Scientist: The target is a polyketide cyclase/dehydrase/lipid transport protein from Actinomycetota, possibly a single domain of it. The site combines helices, strands and loops, and the binder is a nanobody, numbered sequentially along its chain.

Target: MERLSYIDEHAREVDANRDRAWKAVCRVAGTDPANPSGAMTGFAVESAEEPSRLALHGRHWFSRYQLIFELDEHGPGRTTVRAITRAEFPGPHGKVYRALVIGTGGHVLVVRWMLRKIAAAA

Starting binder: QLQLVESGGGLVQAGGSLRLSCTASGSTFIMGWFRQGPGKEREFVAYISVRSGITYYADSVKGRFTISRDNAKNTLYLQMNSLKSEDTAVYYCAAFRSPAPFMSDVWGKGTRVTVSS

A model of the two together, with the target as the first chain:
């Protein structure tokens, strides 16, 4: 079942209920699970369990990847959004790319930027 | 929208040299060269990280090809020396714009290199 290795996960508290946070996740990810053809560049919807879990996947010539958003509501108007990344980097060229993306911390910056956008859009 | 424009392809004799160029219209994180020979799948040739200058080469071109970049011109180069008939291909410039495993790559239209014996 899990063919992609775990990379990391990051979380951000969003000042919105889970339904509003869900809509923000879908907007930022450029995807509508009811109309998957509108997905953000490089992603397709793998599965969607509205309003709690959105799994996106894709590939390019350096990597095969999965980005999963999990939403947990803590109380009225407060939702934690977690972004979970799994990926593989095939071949020697992919391994060097992994070092450039993961080893440098660039991936963390991109994911935290996405979470900030989600919080702003909620 | 990031645009990549290749140039420098042509006909060259075996043992000769050729330099390919690729100009990017915007910011890039990694740039590289791929090629597709007749009846073959597209294959990796070389790439360079824009900020750090780290390079990586396919075994088939190591020692013969050199990838480099002029940051001021936002231009990627591939110096191809000791060319062989098996280097005949359409060469594509490719770029990634951010340091994340899940961003789509951007491709140029390609430039044709033909190596005659």
């Amino acid at each position: 079942m899990e063919r992609l290795s775990y990379i990391d996960e990051h979380a951000r508290e969003v000042d919105a209920n889970r339904d509003r946070a869900w809509k923000a996740v879908c907007r930022v990810a450029g995807t509508d699970p009811a109309n998957p053809s509108g997905a953000m560049t490089g992603f397709a919807v793998e599965s969607a369990e509205e309003p709690s879990r959105l799994a996106l996947h894709g590939r390019h010539w350096f990597s095969r990847y999965q980005l999963i958003f999990e939403l947990d509501e803590h109380g009225p108007g407060r939702t934690t959004v977690r972004a979970i990344t799994r990926a593989e980097f095939p071949g020697p060229h992919g391994k060097v790319y992994r070092a450039l993306v993961i080893g440098t911390g660039g991936h963390v910056l991109v994911v935290r930027w996405m979470l900030r956008k989600i919080a702003a859009a909620a | 929208q990031l645009q990549l424009v290749e140039s420098g392809g042509g006909l060259v004799q075996a043992g000769g040299s050729l330099r390919l160029s690729c100009t990017a219209s915007g910011s890039t994180f990694i740039m590289g060269w791929f090629r597709q020979g007749p009846g073959k799948e597209r294959e990796f040739v070389a790439y360079i990280s824009v900020r750090s200058g780290i390079t990586y080469y396919a075994d088939s071109v190591k020692g013969r090809f050199t990838i480099s970049r002029d940051n001021a011109k936002n231009t990627l180069y591939l110096q191809m020396n000791s060319l062989k008939s098996e280097d005949t291909a359409v060469y594509y410039c490719a770029a990634f714009r951010s340091p994340a495993p899940f961003m789509s790559d951007v491709w140029g239209k390609g430039t044709r290199v033909t190596v005659s014996s």

Colleague: Every structure and outcome here is predicted; none comes from binding measurements. Each step modifies the parent sequence, meaning the best design so far.

Scientist: Binder Phe102 sits among target Phe43, Tyr65, Leu67, His107, Val110, Val111 and Met114. Tell me whether p.Phe102Trp gains or loses affinity.

Colleague: It loses predicted affinity, so the parent stays. No reliable pose emerges, but the larger ring may overfill this mostly hydrophobic pocket.

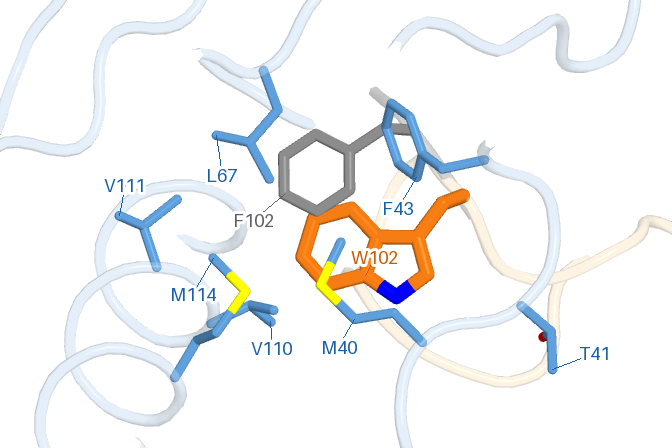
Here p.Phe102Trp appears with the old side chain gray, the new one orange, and target residues including Phe43, Leu67 and Met114 blue. Each close-up shows one of several predicted models, with close polar atoms joined by dashes; the text counts only contacts that most of the models share.

Scientist: Binder Met103 makes only a backbone hydrogen bond to target His60. Does p.Met103Ala lose affinity?

Colleague: No, predicted affinity rises greatly, and the substitution is kept. Alanine rests against target His60 and takes over binder Phe102's backbone bond to target Tyr65. A small side chain probably lets the loop settle against these strands.

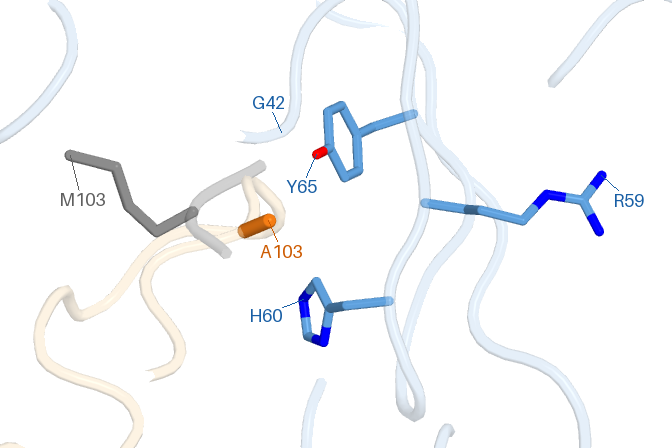
The p.Met103Ala substitution beside target His60 and Tyr65.

Scientist: Binder Pro101 touches target Ala87, Phe89, Ile102 and His107, with backbone bonds to His60 and Ser63. If p.Pro101Leu were made, would binding suffer?

Colleague: Yes, modelled binding would suffer badly. Leucine loses target Ser63, Ala87 and Ile102, and binder Pro99 loses its bond to target His107. Proline's rigid ring may shape the whole loop.

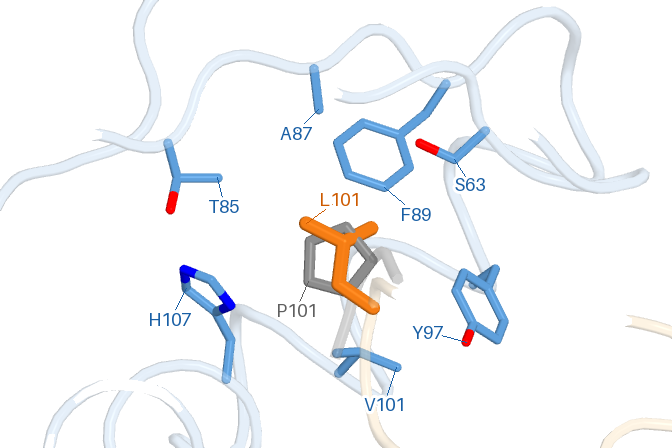
The p.Pro101Leu substitution near target Ser63, Phe89 and His107.

Scientist: Binder Arg51 has no stable contact, while Ala100 touches target Val110 and bonds through its backbone to Tyr97. Identify the impact of p.Arg51Ser/p.Ala100Ser on binding strength.

Colleague: Computed strength increases, and both enter the parent sequence. Each serine behaves like its predecessor, and binder Phe102 loses target Val111. The contacts don't explain the gain, and neither substitution can take sole credit.

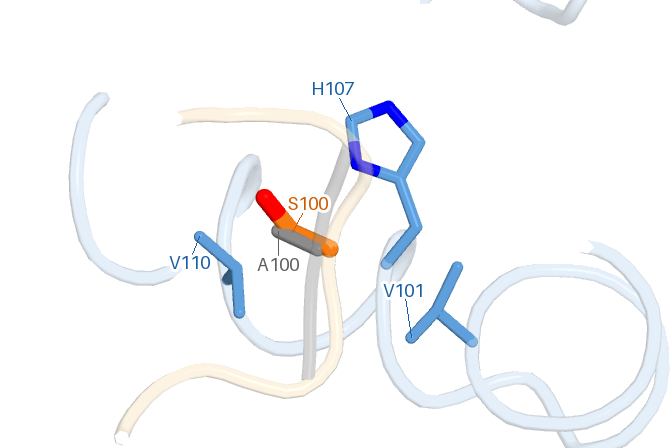
Target Val101, His107 and Val110 around p.Ala100Ser.

Scientist: Binder Ser100 now meets target Tyr97 and Val110. Relative to the parent sequence, is p.Ser100Asp tighter or looser?

Colleague: Far looser, by prediction, with no dependable pose. Burying a negative charge beside target Val110 would plausibly be costly.

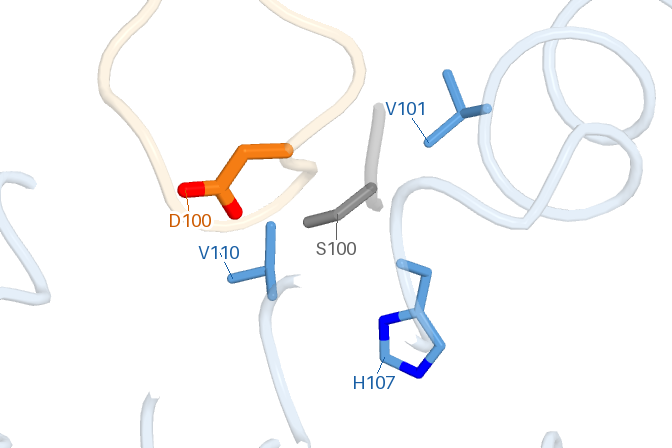
Target Val101, His107 and Val110 around p.Ser100Asp.

Scientist: Binder Phe96 lies against target His60 and Phe62. True or false: p.Phe96Ile would boost affinity.

Colleague: False; predicted affinity drops sharply. Yet isoleucine keeps both partners and adds target Trp61 and Tyr97, while binder Asp105 gains a bond to target His60. Those contacts don't account for the loss; perhaps a flat ring suits these aromatic neighbours better.

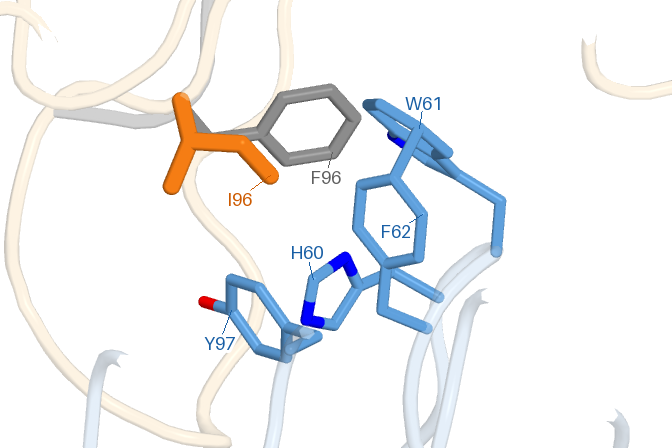
A view of p.Phe96Ile with target His60, Trp61, Phe62 and Tyr97.

Scientist: Binder Pro101 still nestles among target Ala87, Phe89, Ile102 and His107. Does p.Pro101Ser gain or lose affinity?

Colleague: It is expected to lose a great deal. The pose is uncertain, but flexible, polar serine probably supplies neither proline's stiffness nor its nonpolar surface.

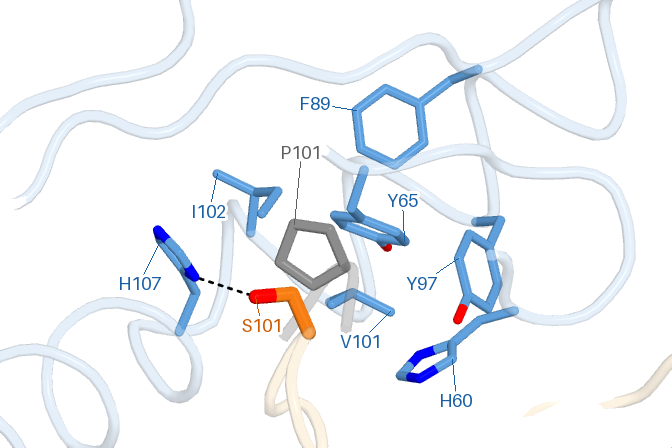
A view of p.Pro101Ser with target Phe89, Ile102 and His107.

Scientist: Binder Ile30 touches Tyr97 and Leu100 on a target helix. Does p.Ile30Leu lose affinity?

Colleague: No, it gains predicted affinity and becomes the parent sequence. Leucine retains only target Tyr97, so the contacts offer no explanation. Moving the branch away from the backbone might ease strain.

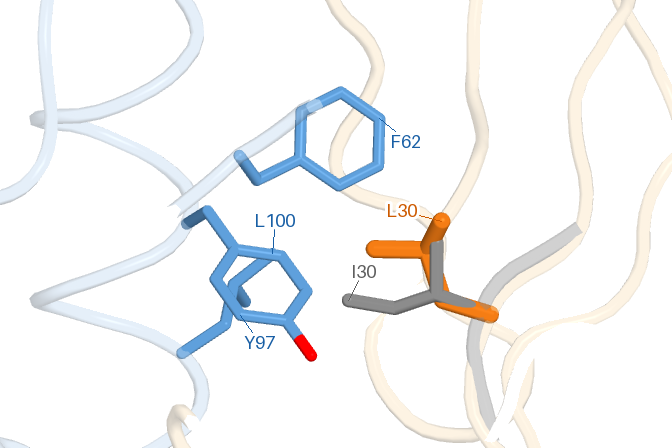
The p.Ile30Leu substitution beside target Phe62, Tyr97 and Leu100.

Scientist: Binder Tyr56 covers target Pro92, His93 and Val96, and binder Phe96 meets target His60 and Phe62. With p.Tyr56Phe/p.Phe96His, would binding suffer?

Colleague: Yes, severely, in the prediction. Binder Phe56 keeps the same partners, whereas His96 trades its own for packing and a hydrogen bond with target Tyr97. That casts suspicion on histidine, though the pair doesn't isolate it.

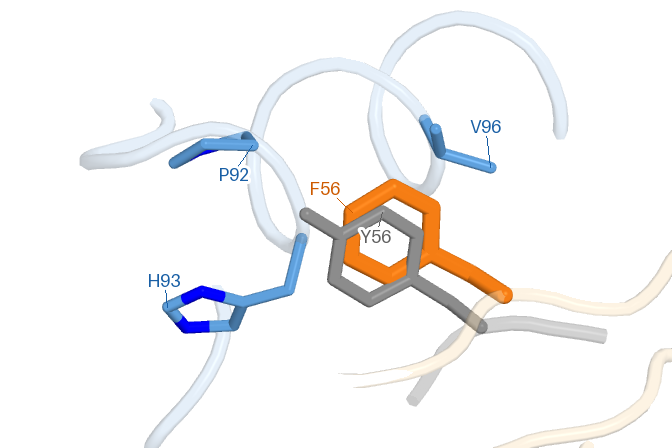
Target Pro92, His93 and Val96 beside p.Tyr56Phe.

Scientist: In this newer parent, binder Pro101 retains its pocket and its bonds to target His60 and Ser63. What impact does p.Pro101Leu have here?

Colleague: Computed binding strength again falls steeply. Target Ser63, Ala87 and Ile102 are lost as before, and binder Phe29, Tyr47 and Ile54 also shed interactions, suggesting the disturbance spreads.

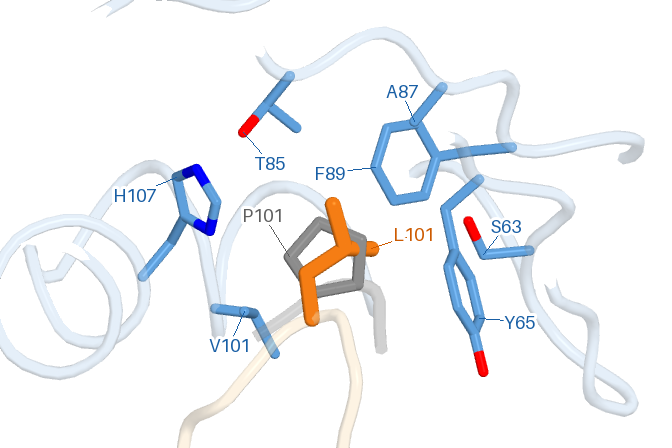
A view of p.Pro101Leu with target Ser63, Ala87 and Phe89.

Scientist: Binder Phe29 touches target Tyr97, Leu100 and Val101, and binder Leu30 shares Tyr97. Is p.Phe29Asn/p.Leu30Phe tighter or looser than the parent sequence?

Colleague: Much looser, as modelled. Binder Phe30 picks up that patch, but Asn29 makes no lasting contact and Ser49 loses target Leu100. Apparently a ring next door cannot replace the original arrangement, though either substitution could be responsible.

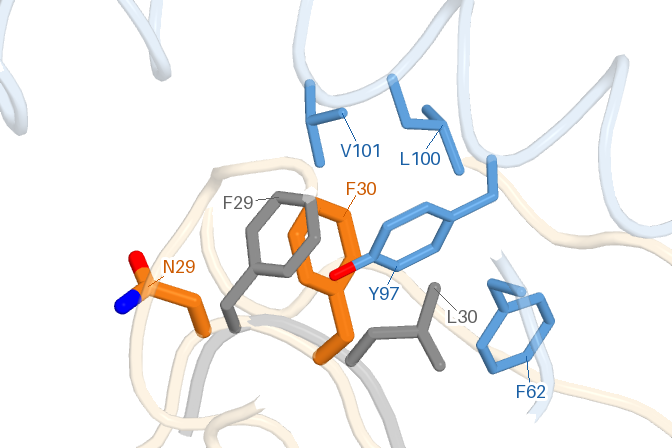
The p.Phe29Asn/p.Leu30Phe pair near target Tyr97, Leu100 and Val101.

Scientist: Binder Pro99 rests on target Gly106 and Val110 and bonds backbone to backbone with His107. True or false: p.Pro99Leu would boost affinity.

Colleague: False; expected affinity goes far down. Leucine keeps target Gly106 and the bond but loses Val110. Proline's compact ring probably fits this helix better.

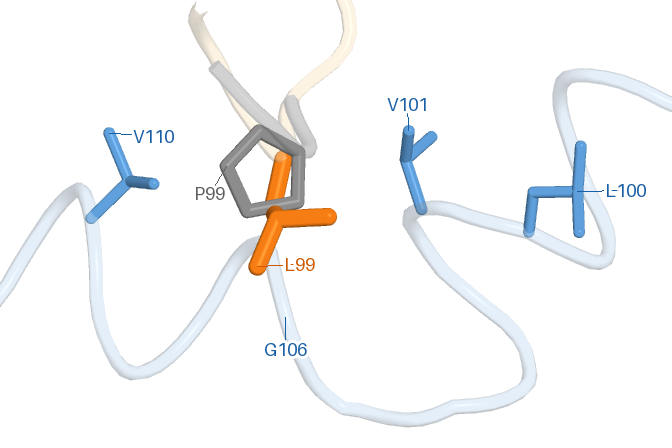
The p.Pro99Leu substitution beside target Gly106 and Val110.

Scientist: Binder Ser100 contacts target Val110 and bonds to Tyr97. Tell me whether p.Ser100Gly gains or loses affinity.

Colleague: It loses heavily, by prediction. That bond survives, but the Val110 contact goes, as do binder Pro99's bond to target His107 and binder Pro101's contact with target Ile102. Glycine may leave the loop too mobile.

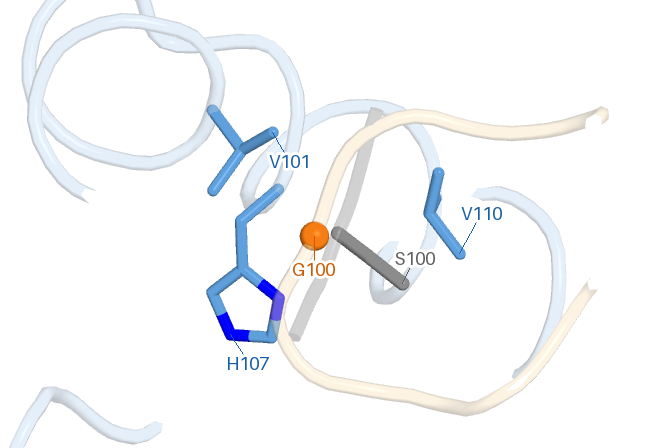
Target Val101, His107 and Val110 around p.Ser100Gly.

Scientist: Returning to binder Pro99, against target Gly106, His107 and Val110, does p.Pro99His lose affinity?

Colleague: Yes, the predicted loss is large. No trustworthy pose results; histidine may be too bulky so close to the helix.

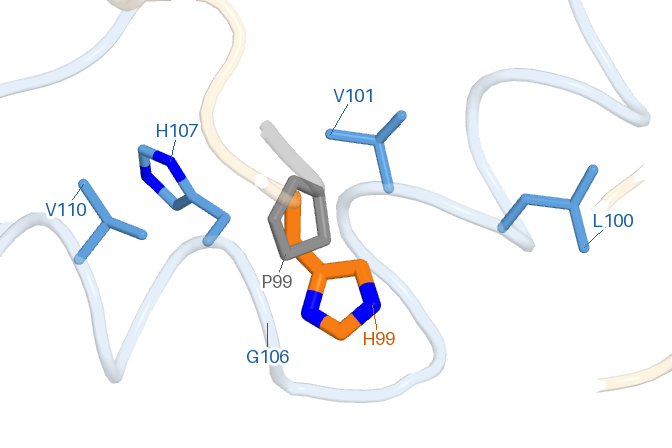
A view of p.Pro99His with target Gly106, His107 and Val110.

Scientist: If p.Pro99Asn replaced that proline at the same contacts, would binding suffer?

Colleague: Yes, modelled binding would suffer greatly. Like leucine, asparagine keeps target Gly106 and His107 but misses Val110. Taken together, these replacements suggest proline's shape and backbone constraint matter beyond size alone.

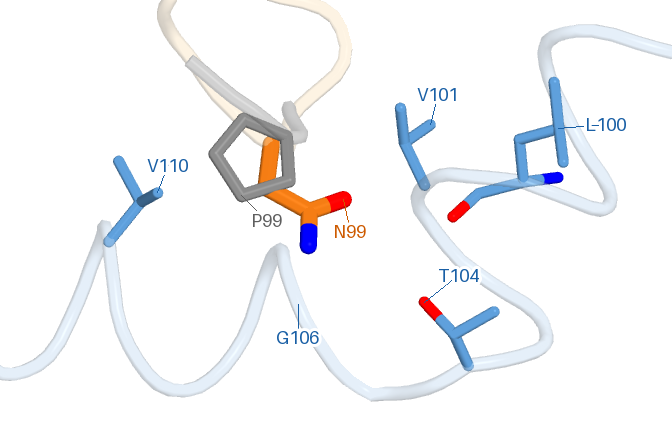
The p.Pro99Asn substitution near target Gly106 and Val110.

Scientist: Binder Phe96 still meets target His60 and Phe62. Identify the impact of p.Phe96Val.

Colleague: Predicted binding strength decreases. Valine keeps target Phe62 and swaps His60 for Tyr97. Binder Asp105 picks up target His60, while binder Arg42 loses target Trp61. Again, a branched side chain seems a poor substitute for the phenyl ring.

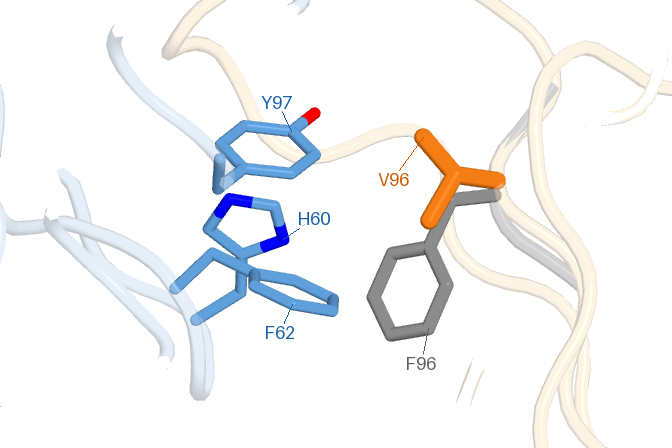
Target His60, Phe62 and Tyr97 around p.Phe96Val.

Scientist: At binder Ser100, next to target Tyr97 and Val110, is p.Ser100Met tighter or looser than the parent sequence?

Colleague: Far looser, as computed. Methionine keeps both interactions, but binder Phe102 loses target Met114, and binder Ala103 loses its packing against target His60 and its bond to Tyr65. The extra bulk likely displaces the loop.

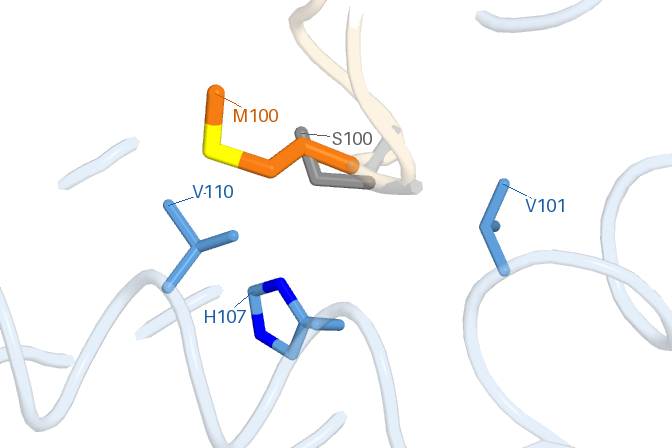
Target Val101, His107 and Val110 around p.Ser100Met.

Scientist: Binder Tyr56 lies over target Pro92, His93 and Val96. True or false: p.Tyr56Arg would boost affinity.

Colleague: False; predicted affinity stays about level, and tyrosine remains. Arginine gains a hydrogen bond to target His93 but loses Pro92, while binder Tyr47 and Ile54 lose some packing. These changes may cancel out.

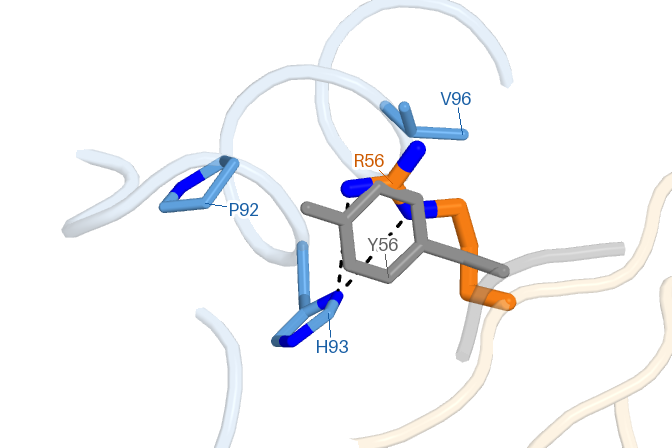
The p.Tyr56Arg substitution beside target Pro92, His93 and Val96.

Scientist: Binder Phe102 now touches target Phe43, Tyr65, Leu67, Thr85, His107 and Met114. Does p.Phe102Leu gain or lose affinity?

Colleague: It loses much of its predicted affinity and has no reliable pose. Leucine may underfill the pocket that tryptophan seems to crowd.

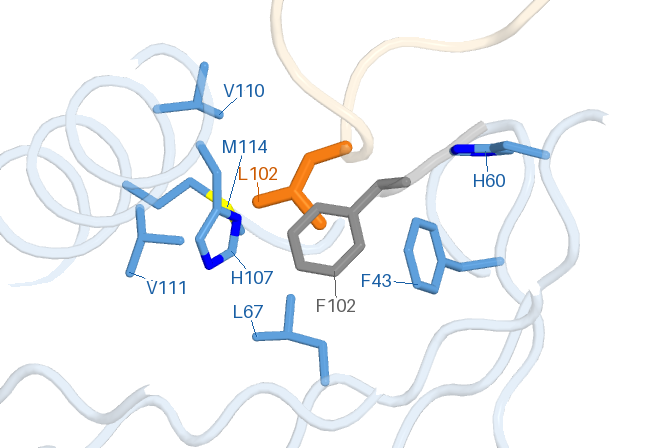
A view of p.Phe102Leu with target Phe43, Leu67 and Met114.

Scientist: Which design comes out best overall?

Colleague: The one carrying p.Ile30Leu/p.Arg51Ser/p.Ala100Ser/p.Met103Ala. It is predicted to bind far better than the start, with a confidently modelled interface.

Its sequence: QLQLVESGGGLVQAGGSLRLSCTASGSTFLMGWFRQGPGKEREFVAYISVSSGITYYADSVKGRFTISRDNAKNTLYLQMNSLKSEDTAVYYCAAFRSPSPFASDVWGKGTRVTVSS

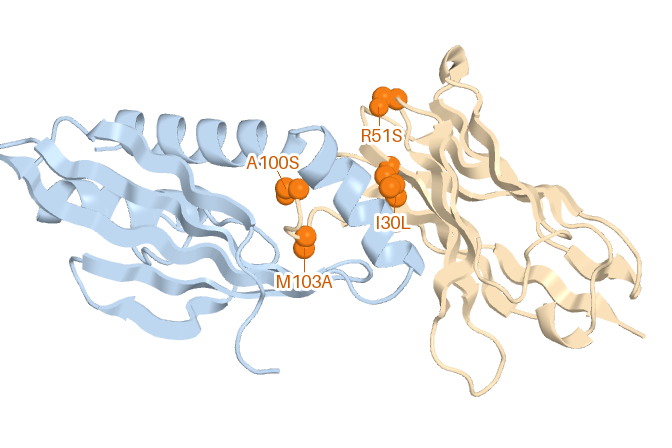
The final complex, with the target pale blue, the binder pale orange and side chains differing from the start as orange spheres.

Scientist: So what does this target want from a binder?

Colleague: The predictions favor a precisely shaped binder loop at positions 99 to 103. That means prolines at 99 and 101, a small uncharged side chain such as serine or alanine at 100, phenylalanine filling the hydrophobic pocket at 102, and alanine at 103 against the target's strands.

Elsewhere on the binder, they favor Phe96 beside target His60 and Phe62, and Phe29 with Leu30 against the helix bearing target Tyr97. Binder Tyr47 and Tyr56 cover target His93 and Val96, and position 56 tolerates arginine.

They argue against replacing either proline, resizing Phe102, putting branched aliphatic residues at 96, or placing glycine, negative charge or bulk at 100. Fit appears to matter more than added contacts.